# Nanobody mutations against sulfur relay protein TusB/DsrH

The target was the sulfur relay protein TusB/DsrH from Acinetobacter.

Target sequence: MENQIYLIQSDYLKTQIHLSSLSQIADKTDPIILMGEAALHYNSSSLHIFENVYVLQADKLLVNMEMLPSNLKFIDYQQFAKIILQSKHCIRLN

Starting nanobody, numbered sequentially along the chain: QVQLVESGGGLVQAGGSLRLSCTASGRTSSILIMAWFRQAPGKERDRVSAILISDGSTWYHDSVKGRFTISRDNAKNTVYLQMNSLKPEDTAVYYCAADASDPSGLLPPDWYWGQGTQVTVSS

Backbone model:
């Protein structure tokens, strides 16, 4: 079973718009990867329905560890590559 | 910072075989995945196969499983795509791609692309 992967690489404000759209169109099992400024939305209510939300270790300082949602995981570059490998389609939202 | 050069394309009759090569240069230690994509006229570019550099795990599009094999030679920074039992629908420009990390750690991983090599399968 091949999921679509969503890479959210937009600035803070544009990310809010992307997440609202994703909550309506993406499947709950689709991996969501928040990169750069997008990681500041780590606790957005739009992400609650998704089973797998990822933030790169390089962006860890943007996340409050005391308020970490249960569906959010940190990944290094090798784990990122494995997630990308497993999917036919990778959709980048800039 | 990563350059990719493809070779091995050409004209072949249906049922034949070709082997594509892609050699990486530059900051090759940053490469996480190497992949082959193809684009037929009027169609979008699709991923055909990929290989994870760290452990050699592979992925194949359903349309090529059992016919195509991706492999690597890390000493030469080269990946290969062995294409057997070729069909006219395999006709496309084949691109090598690499997803590589940023050495500073400040930027997300990004894709580098080769120039492409034409594969034409005649009936």
């Amino acid at each position: 079973m091949e999921n679509q992967i969503y890479l959210i690489q937009s600035d803070y404000l544009k990310t809010q718009i992307h997440l609202s759209s994703l909550s309506q169109i993406a499947d709950k099992t689709d991996p969501i990867i928040l990169m750069g400024e997008a990681a500041l939305h780590y606790n957005s209510s739009s992400l609650h329905i998704f089973e797998n939300v990822y933030v790169l270790q390089a962006d860890k300082l943007l996340v409050n560890m005391e308020m970490l949602p249960s569906n959010l995981k940190f990944i290094d570059y090798q784990q990122f590559a494995k997630i990308i490998l497993q999917s036919k389609h990778c959709i980048r939202l800039n | 910072q990563v350059q990719l050069v493809e070779s091995g394309g050409g004209l072949v009759q249906a049922g034949g075989s070709l082997r594509l090569s892609c050699t990486a240069s530059g900051r090759t230690s940053s490469i996480l995945i190497m992949a082959w994509f193809r684009q037929a006229p009027g169609k979008e570019r699709d991923r055909v196969s990929a290989i994870l550099i760290s452990d050699g795990s592979t992925w194949y599009h359903d349309s090529v499983k059992g016919r195509f094999t991706i492999s690597r030679d890390n000493a030469k920074n080269t990946v290969y795509l062995q294409m057997n039992s070729l069909k006219p629908e395999d006709t496309a420009v084949y691109y090598c791609a690499a997803d590589a990390s940023d050495p500073s750690g400040l930027l997300p991983p990004d894709w580098y692309w080769g120039q492409g090599t034409q594969v034409t399968v005649s009936s």

All structures and binding outcomes here were computed, not measured.

## Candidate 1

This candidate had phenylalanine in place of Ile33 in CDR1. The starting design, the first baseline, could not be placed reliably on the target, so its contacts were unknown. After the mutation, predicted affinity was lower. The variant also lacked a dependable placement, leaving the drop unexplained.

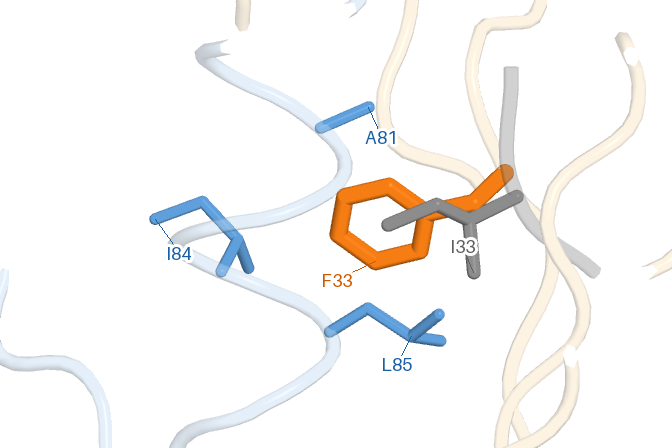
Phenylalanine in place of Ile33 (old side chain gray, new orange), with target Ala81, Ile84 and Leu85 in blue. These views use one predicted model apiece and draw its polar contacts as dashes; some don't hold up in repeat predictions, and the text doesn't count them.

## Candidate 2

Glutamate went in place of Asp55 in CDR2, and histidine in place of Leu107 in CDR3; neither original had known contacts. With both installed, the nanobody was a poorer predicted binder. Its position remained uncertain, and the two effects could not be separated.

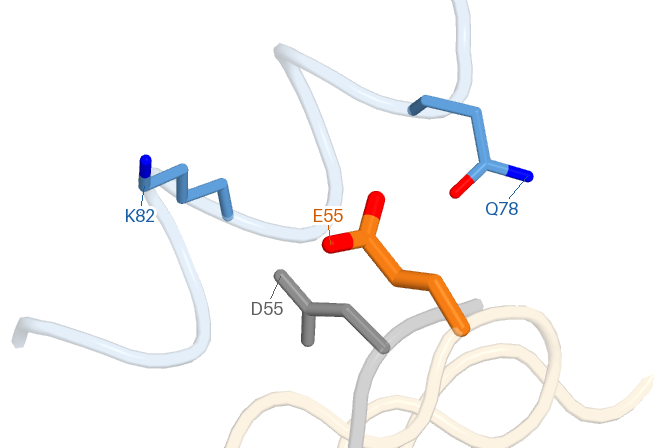
Glutamate in place of Asp55, with target Gln78 and Lys82.

## Candidate 3

The mutations were phenylalanine in place of Leu32 in CDR1 and threonine in place of Pro109 in CDR3, again without known contacts. The model suggested that they hindered recognition. No credible binding arrangement emerged to show why.

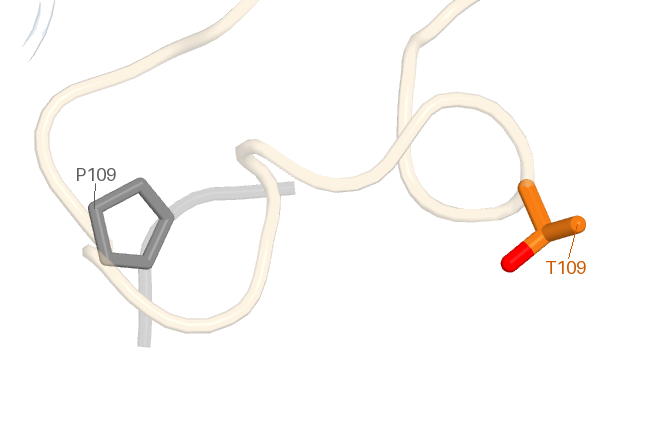
Threonine in place of Pro109, the old binder overlaid on the new pose, with no target residue close enough to draw.

## Candidate 4

CDR3 received arginine in place of Gly105 and tyrosine in place of Asp110, whose contacts were also unknown. In this variant, predicted recognition was better, and it became the baseline. The nanobody now had a defined position: Tyr110 rested against target Ile84, while Arg105 grazed target Met35, Asp59 and Tyr77. Trading a carboxylate for a ring may have suited the nonpolar Ile84, but neither mutation was tested alone.

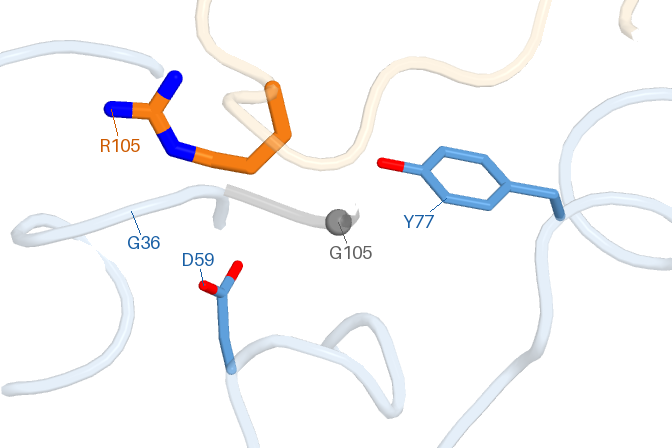
Arginine in place of Gly105, the old binder overlaid on the new pose, with target Gly36, Asp59 and Tyr77.

## Candidate 5

This candidate combined valine in place of Ile33, which lay against target Leu85, with arginine in place of Ser57, a CDR2 residue that brushed the same leucine. Modelled in complex, it seemed a much weaker binder and lost its defined position. Valine may have been too short, or arginine too bulky and charged for this nonpolar spot.

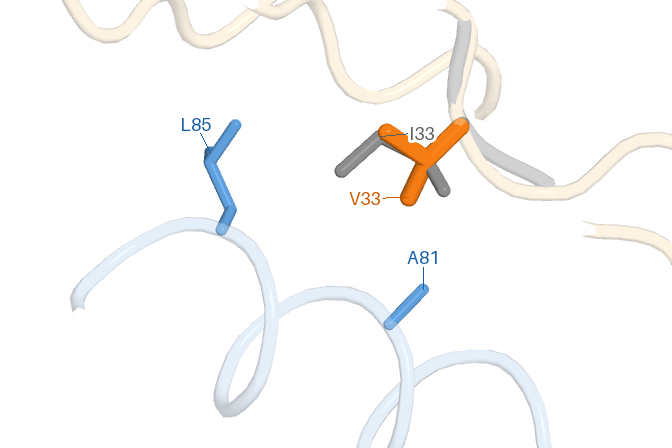
Valine in place of Ile33, the variant overlaid on the earlier pose, with target Ala81 and Leu85.

## Candidate 6

Tyrosine went in place of Leu32, which contacted target Tyr77, and isoleucine in place of Trp59, a CDR2 residue lying against target Leu85 and Lys88. After these mutations, predicted affinity was far lower, with no reliable placement. Crowding at position 32 or loss of tryptophan's broad face could each have been responsible.

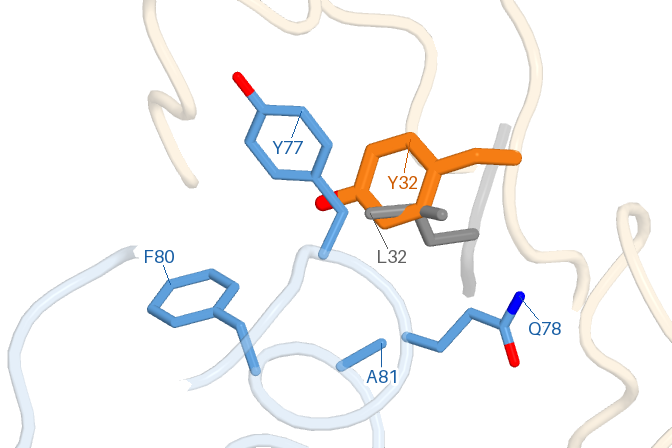
Tyrosine in place of Leu32, with target Tyr77, Gln78, Phe80 and Ala81.

## Candidate 7

The single mutation was isoleucine in place of Ser57, which only skimmed target Leu85. With it installed, the nanobody was a markedly inferior predicted binder and could no longer be positioned with confidence. A nonpolar neighbour was evidently not enough to justify a nonpolar side chain; this site may have needed a small one.

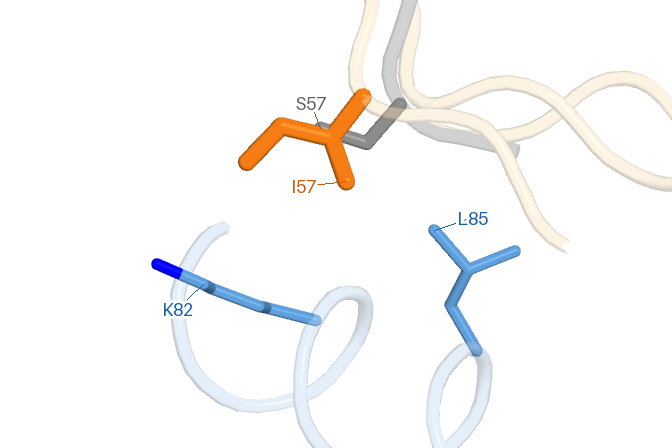
Isoleucine in place of Ser57, with target Lys82 and Leu85.

## Candidate 8

CDR3 received histidine in place of Tyr110, whose side chain leaned on target Ile84. The model suggested that this severely hindered recognition, and the placement became uncertain. The smaller, more polar ring probably covered isoleucine less well, supporting a role for Tyr110 in candidate 4.

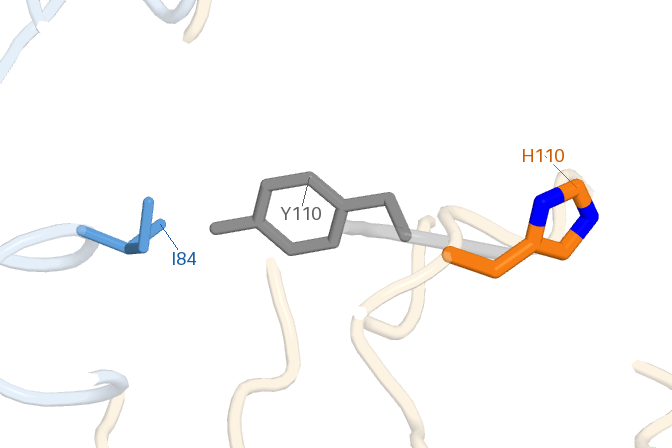
Histidine in place of Tyr110, with target Ile84.

## Candidate 9

This candidate had tyrosine in place of Ser57, at the edge of target Leu85. In this variant, predicted recognition was poorer. Tyr57 met target Lys82 and Leu85 and hydrogen-bonded to Gln86, and binder Ala50 reached Leu85. However, the nanobody shifted, separating its Leu52 from target Ala81 and its Ser101 from target Tyr77. Accommodating the bulk apparently cost more than the new contacts returned.

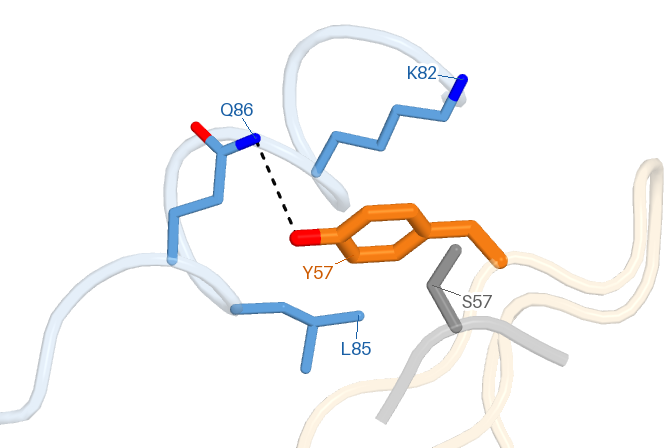
Tyrosine in place of Ser57, with target Lys82, Leu85 and Gln86.

## Candidate 10

Leucine went in place of Asp99, a CDR3 residue in marginal contact with target Phe80. The modelled complex indicated a stronger binder, which became the baseline. Leu99 nestled against target Phe80 and Ile84. Binder Ile33 also reached Ile84, while Pro109 met target Tyr77 and the Leu107 backbone hydrogen-bonded to it. Leucine probably matched this greasy helix face while avoiding the cost of stripping water from a carboxylate.

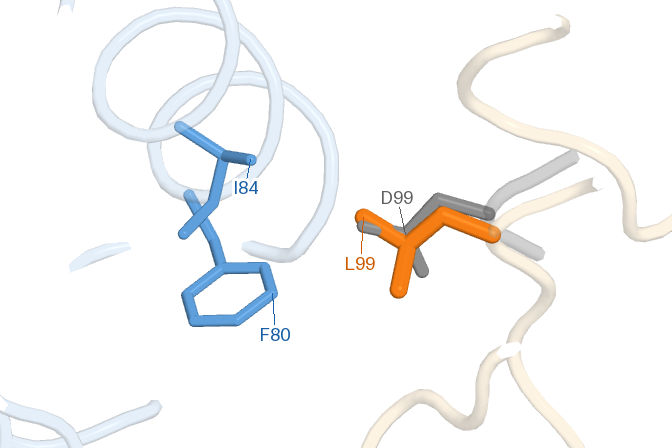
Leucine in place of Asp99, with target Phe80 and Ile84.

## Candidate 11

CDR3 received asparagine in place of Pro108, which sat against target Met35. After the mutation, predicted affinity was higher, and the baseline was updated. Asn108 lay against target Tyr77, while binder Leu107 took over Met35 and gave up its backbone hydrogen bond to Tyr77. Removing proline's constraint may have let the loop settle more comfortably.

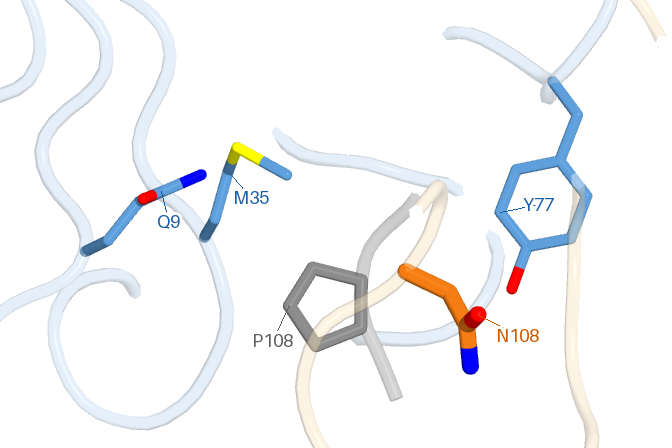
Asparagine in place of Pro108, with target Gln9, Met35 and Tyr77.

## Candidate 12

The mutation was threonine in place of Ser101, a CDR3 residue touching target Tyr77. With it installed, the nanobody was a poorer predicted binder. Thr101 kept that contact, but binder Leu107 left target Met35 and regained its backbone bond to Tyr77. Binder Asn108 moved from Tyr77 to Met35 and hydrogen-bonded to the target's Gly36 backbone. The extra methyl seemed to undo the preceding loop rearrangement.

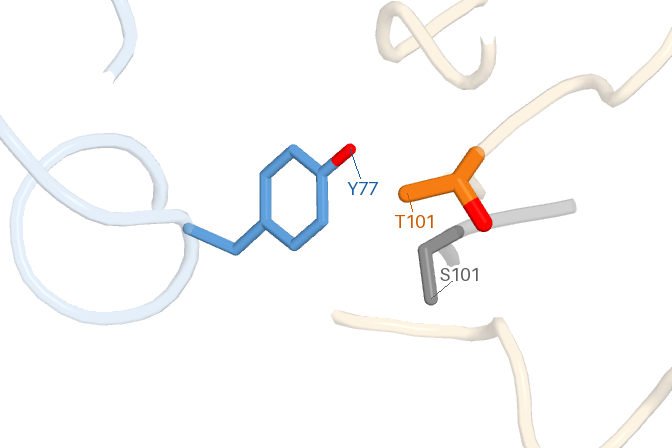
Threonine in place of Ser101, with target Tyr77.

## Candidate 13

This candidate had isoleucine in place of Leu32, which by then contacted both Tyr77 and Ala81 on the target. The model suggested that this greatly hindered recognition, and gave no trustworthy placement. The two residues are isomers, so shape probably mattered: isoleucine branches closer to the backbone.

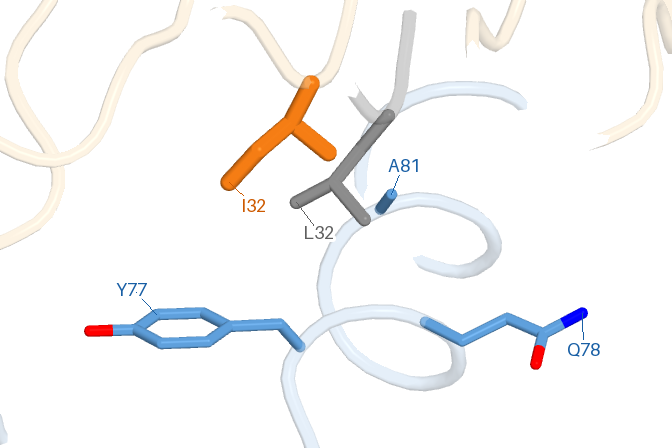
Isoleucine in place of Leu32, with target Tyr77, Gln78 and Ala81.

## Candidate 14

Tyrosine went in place of Leu107, which rested on target Gln9 and Met35. In this variant, predicted recognition was better, making it the baseline. Tyr107 covered target Gln9, Ser10, Met35 and Gly36 and hydrogen-bonded to the backbone of Gln9 and Ser10. Binder Asn108 gained a hydrogen bond to target Tyr77, and Pro109 reached target Leu56. A long ring tipped with a hydroxyl probably suited a site offering both methionine and accessible backbone.

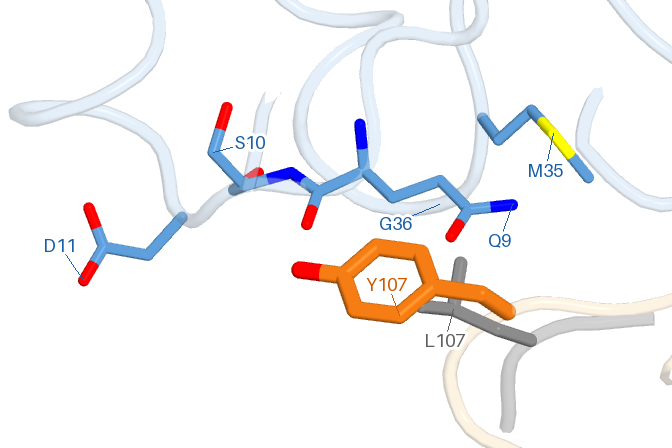
Tyrosine in place of Leu107, with target Gln9, Ser10, Asp11, Met35 and Gly36.

## Candidate 15

Isoleucine in place of Leu32, the partner of target Tyr77 and Ala81, was paired with alanine in place of Pro103, a CDR3 residue grazing Tyr77. Modelled in complex, the variant seemed a far weaker binder. Ile32 kept only Tyr77, and Ala103 made no lasting contact. Binder Trp59 gained target Lys88 but lost its hydrogen bond to Glu2, and Tyr107 lost its bond to the target's Gln9 backbone. Given candidate 13, isoleucine was the likelier cause, though alanine was never tested alone.

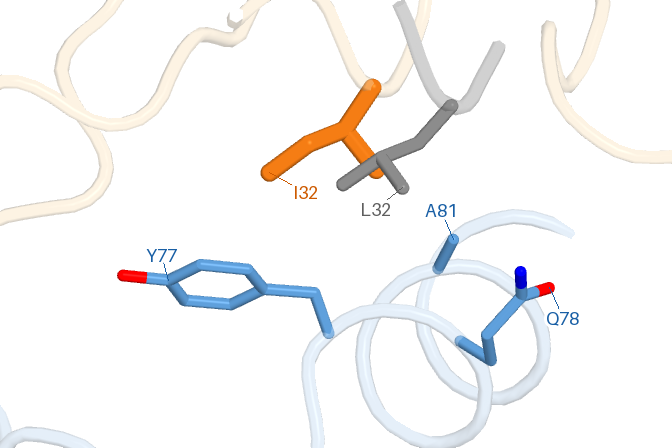
Isoleucine in place of Leu32, with target Tyr77, Gln78 and Ala81.

## Candidate 16

This candidate had leucine in place of Tyr107, which bonded to the target's Gln9 and Ser10 backbone, and serine in place of Asn108, which bonded to target Tyr77. After both mutations, predicted affinity was lower. Leu107 kept only target Gln9 and Met35, and Ser108 just brushed target Met35, Leu56 and Tyr77. Losing the hydrogen bonds at both positions plausibly explained the drop.

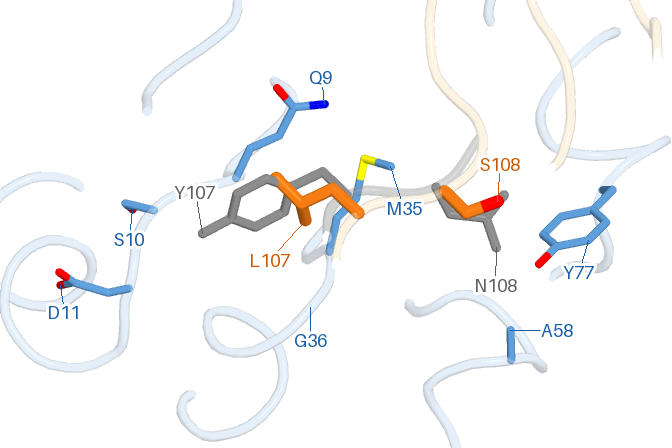
Leucine in place of Tyr107 and serine in place of Asn108, with target Gln9, Ser10, Met35, Gly36 and Tyr77.

## Candidate 17

CDR2 received asparagine in place of Leu52, which lay against target Ala81. With it installed, the nanobody was a roughly equivalent predicted binder, and the baseline stayed. Asn52 lightly touched target Gln78, Ala81, Lys82 and Leu85. Binder Leu32 lost target Ala81, and Trp59 lost its bond to target Glu2. The contacts did not explain why these losses cost so little.

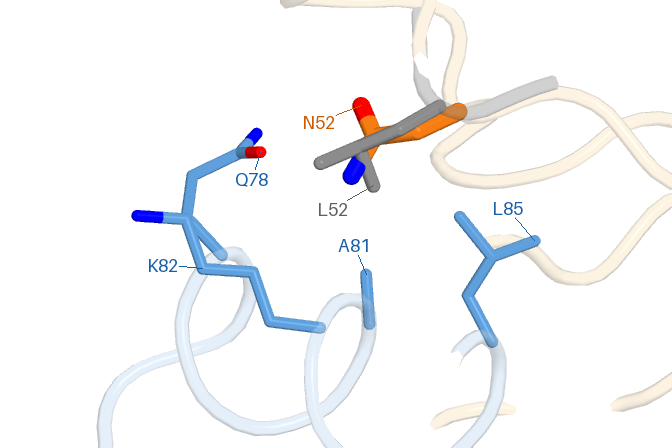
Asparagine in place of Leu52, with target Gln78, Ala81, Lys82 and Leu85.

## What the predictions favored

Candidate 14 was the best design, with far better predicted binding than the start and a confidently modelled interface. It carried Leu99, Arg105, Tyr107, Asn108 and Tyr110.

Final sequence: QVQLVESGGGLVQAGGSLRLSCTASGRTSSILIMAWFRQAPGKERDRVSAILISDGSTWYHDSVKGRFTISRDNAKNTVYLQMNSLKPEDTAVYYCAALASDPSRLYNPYWYWGQGTQVTVSS

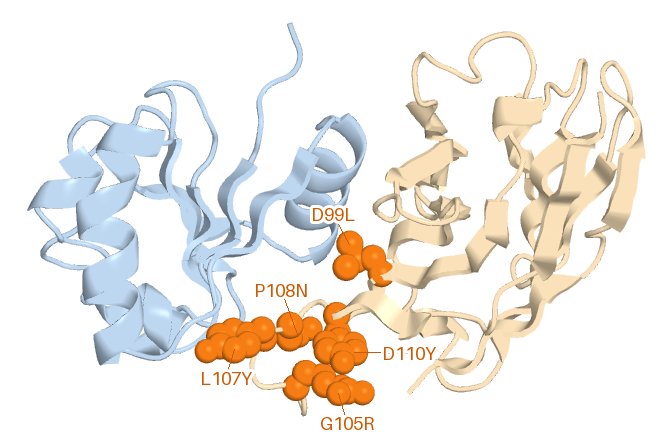
The final complex, target pale blue and binder pale orange, with side chains that differ from the start as orange spheres.

The predictions favored nonpolar cover for the target's helical face of Tyr77, Phe80, Ala81, Ile84 and Leu85, supplied by binder Leu32, Ile33, Trp59, Leu99 and Pro109. Beside it, they favored tyrosine at 107 to span target Met35 and the Gln9–Ser10 backbone, and asparagine at 108 against target Tyr77. Binder framework Arg47 also hydrogen-bonded to the backbone of target Ile84, Leu85 and Ser87, and binder Ser54 to target Gln78, though neither was varied. Tyrosine was preferred over histidine at 110, although neither Tyr110 nor Arg105 was among the final interface's main contacts.

Position 52 tolerated a polar residue. Elsewhere, the predictions argued for keeping the small serines at 57 and 101, and for avoiding aspartate at 99, proline at 108 and even so modest a change as isoleucine at 32.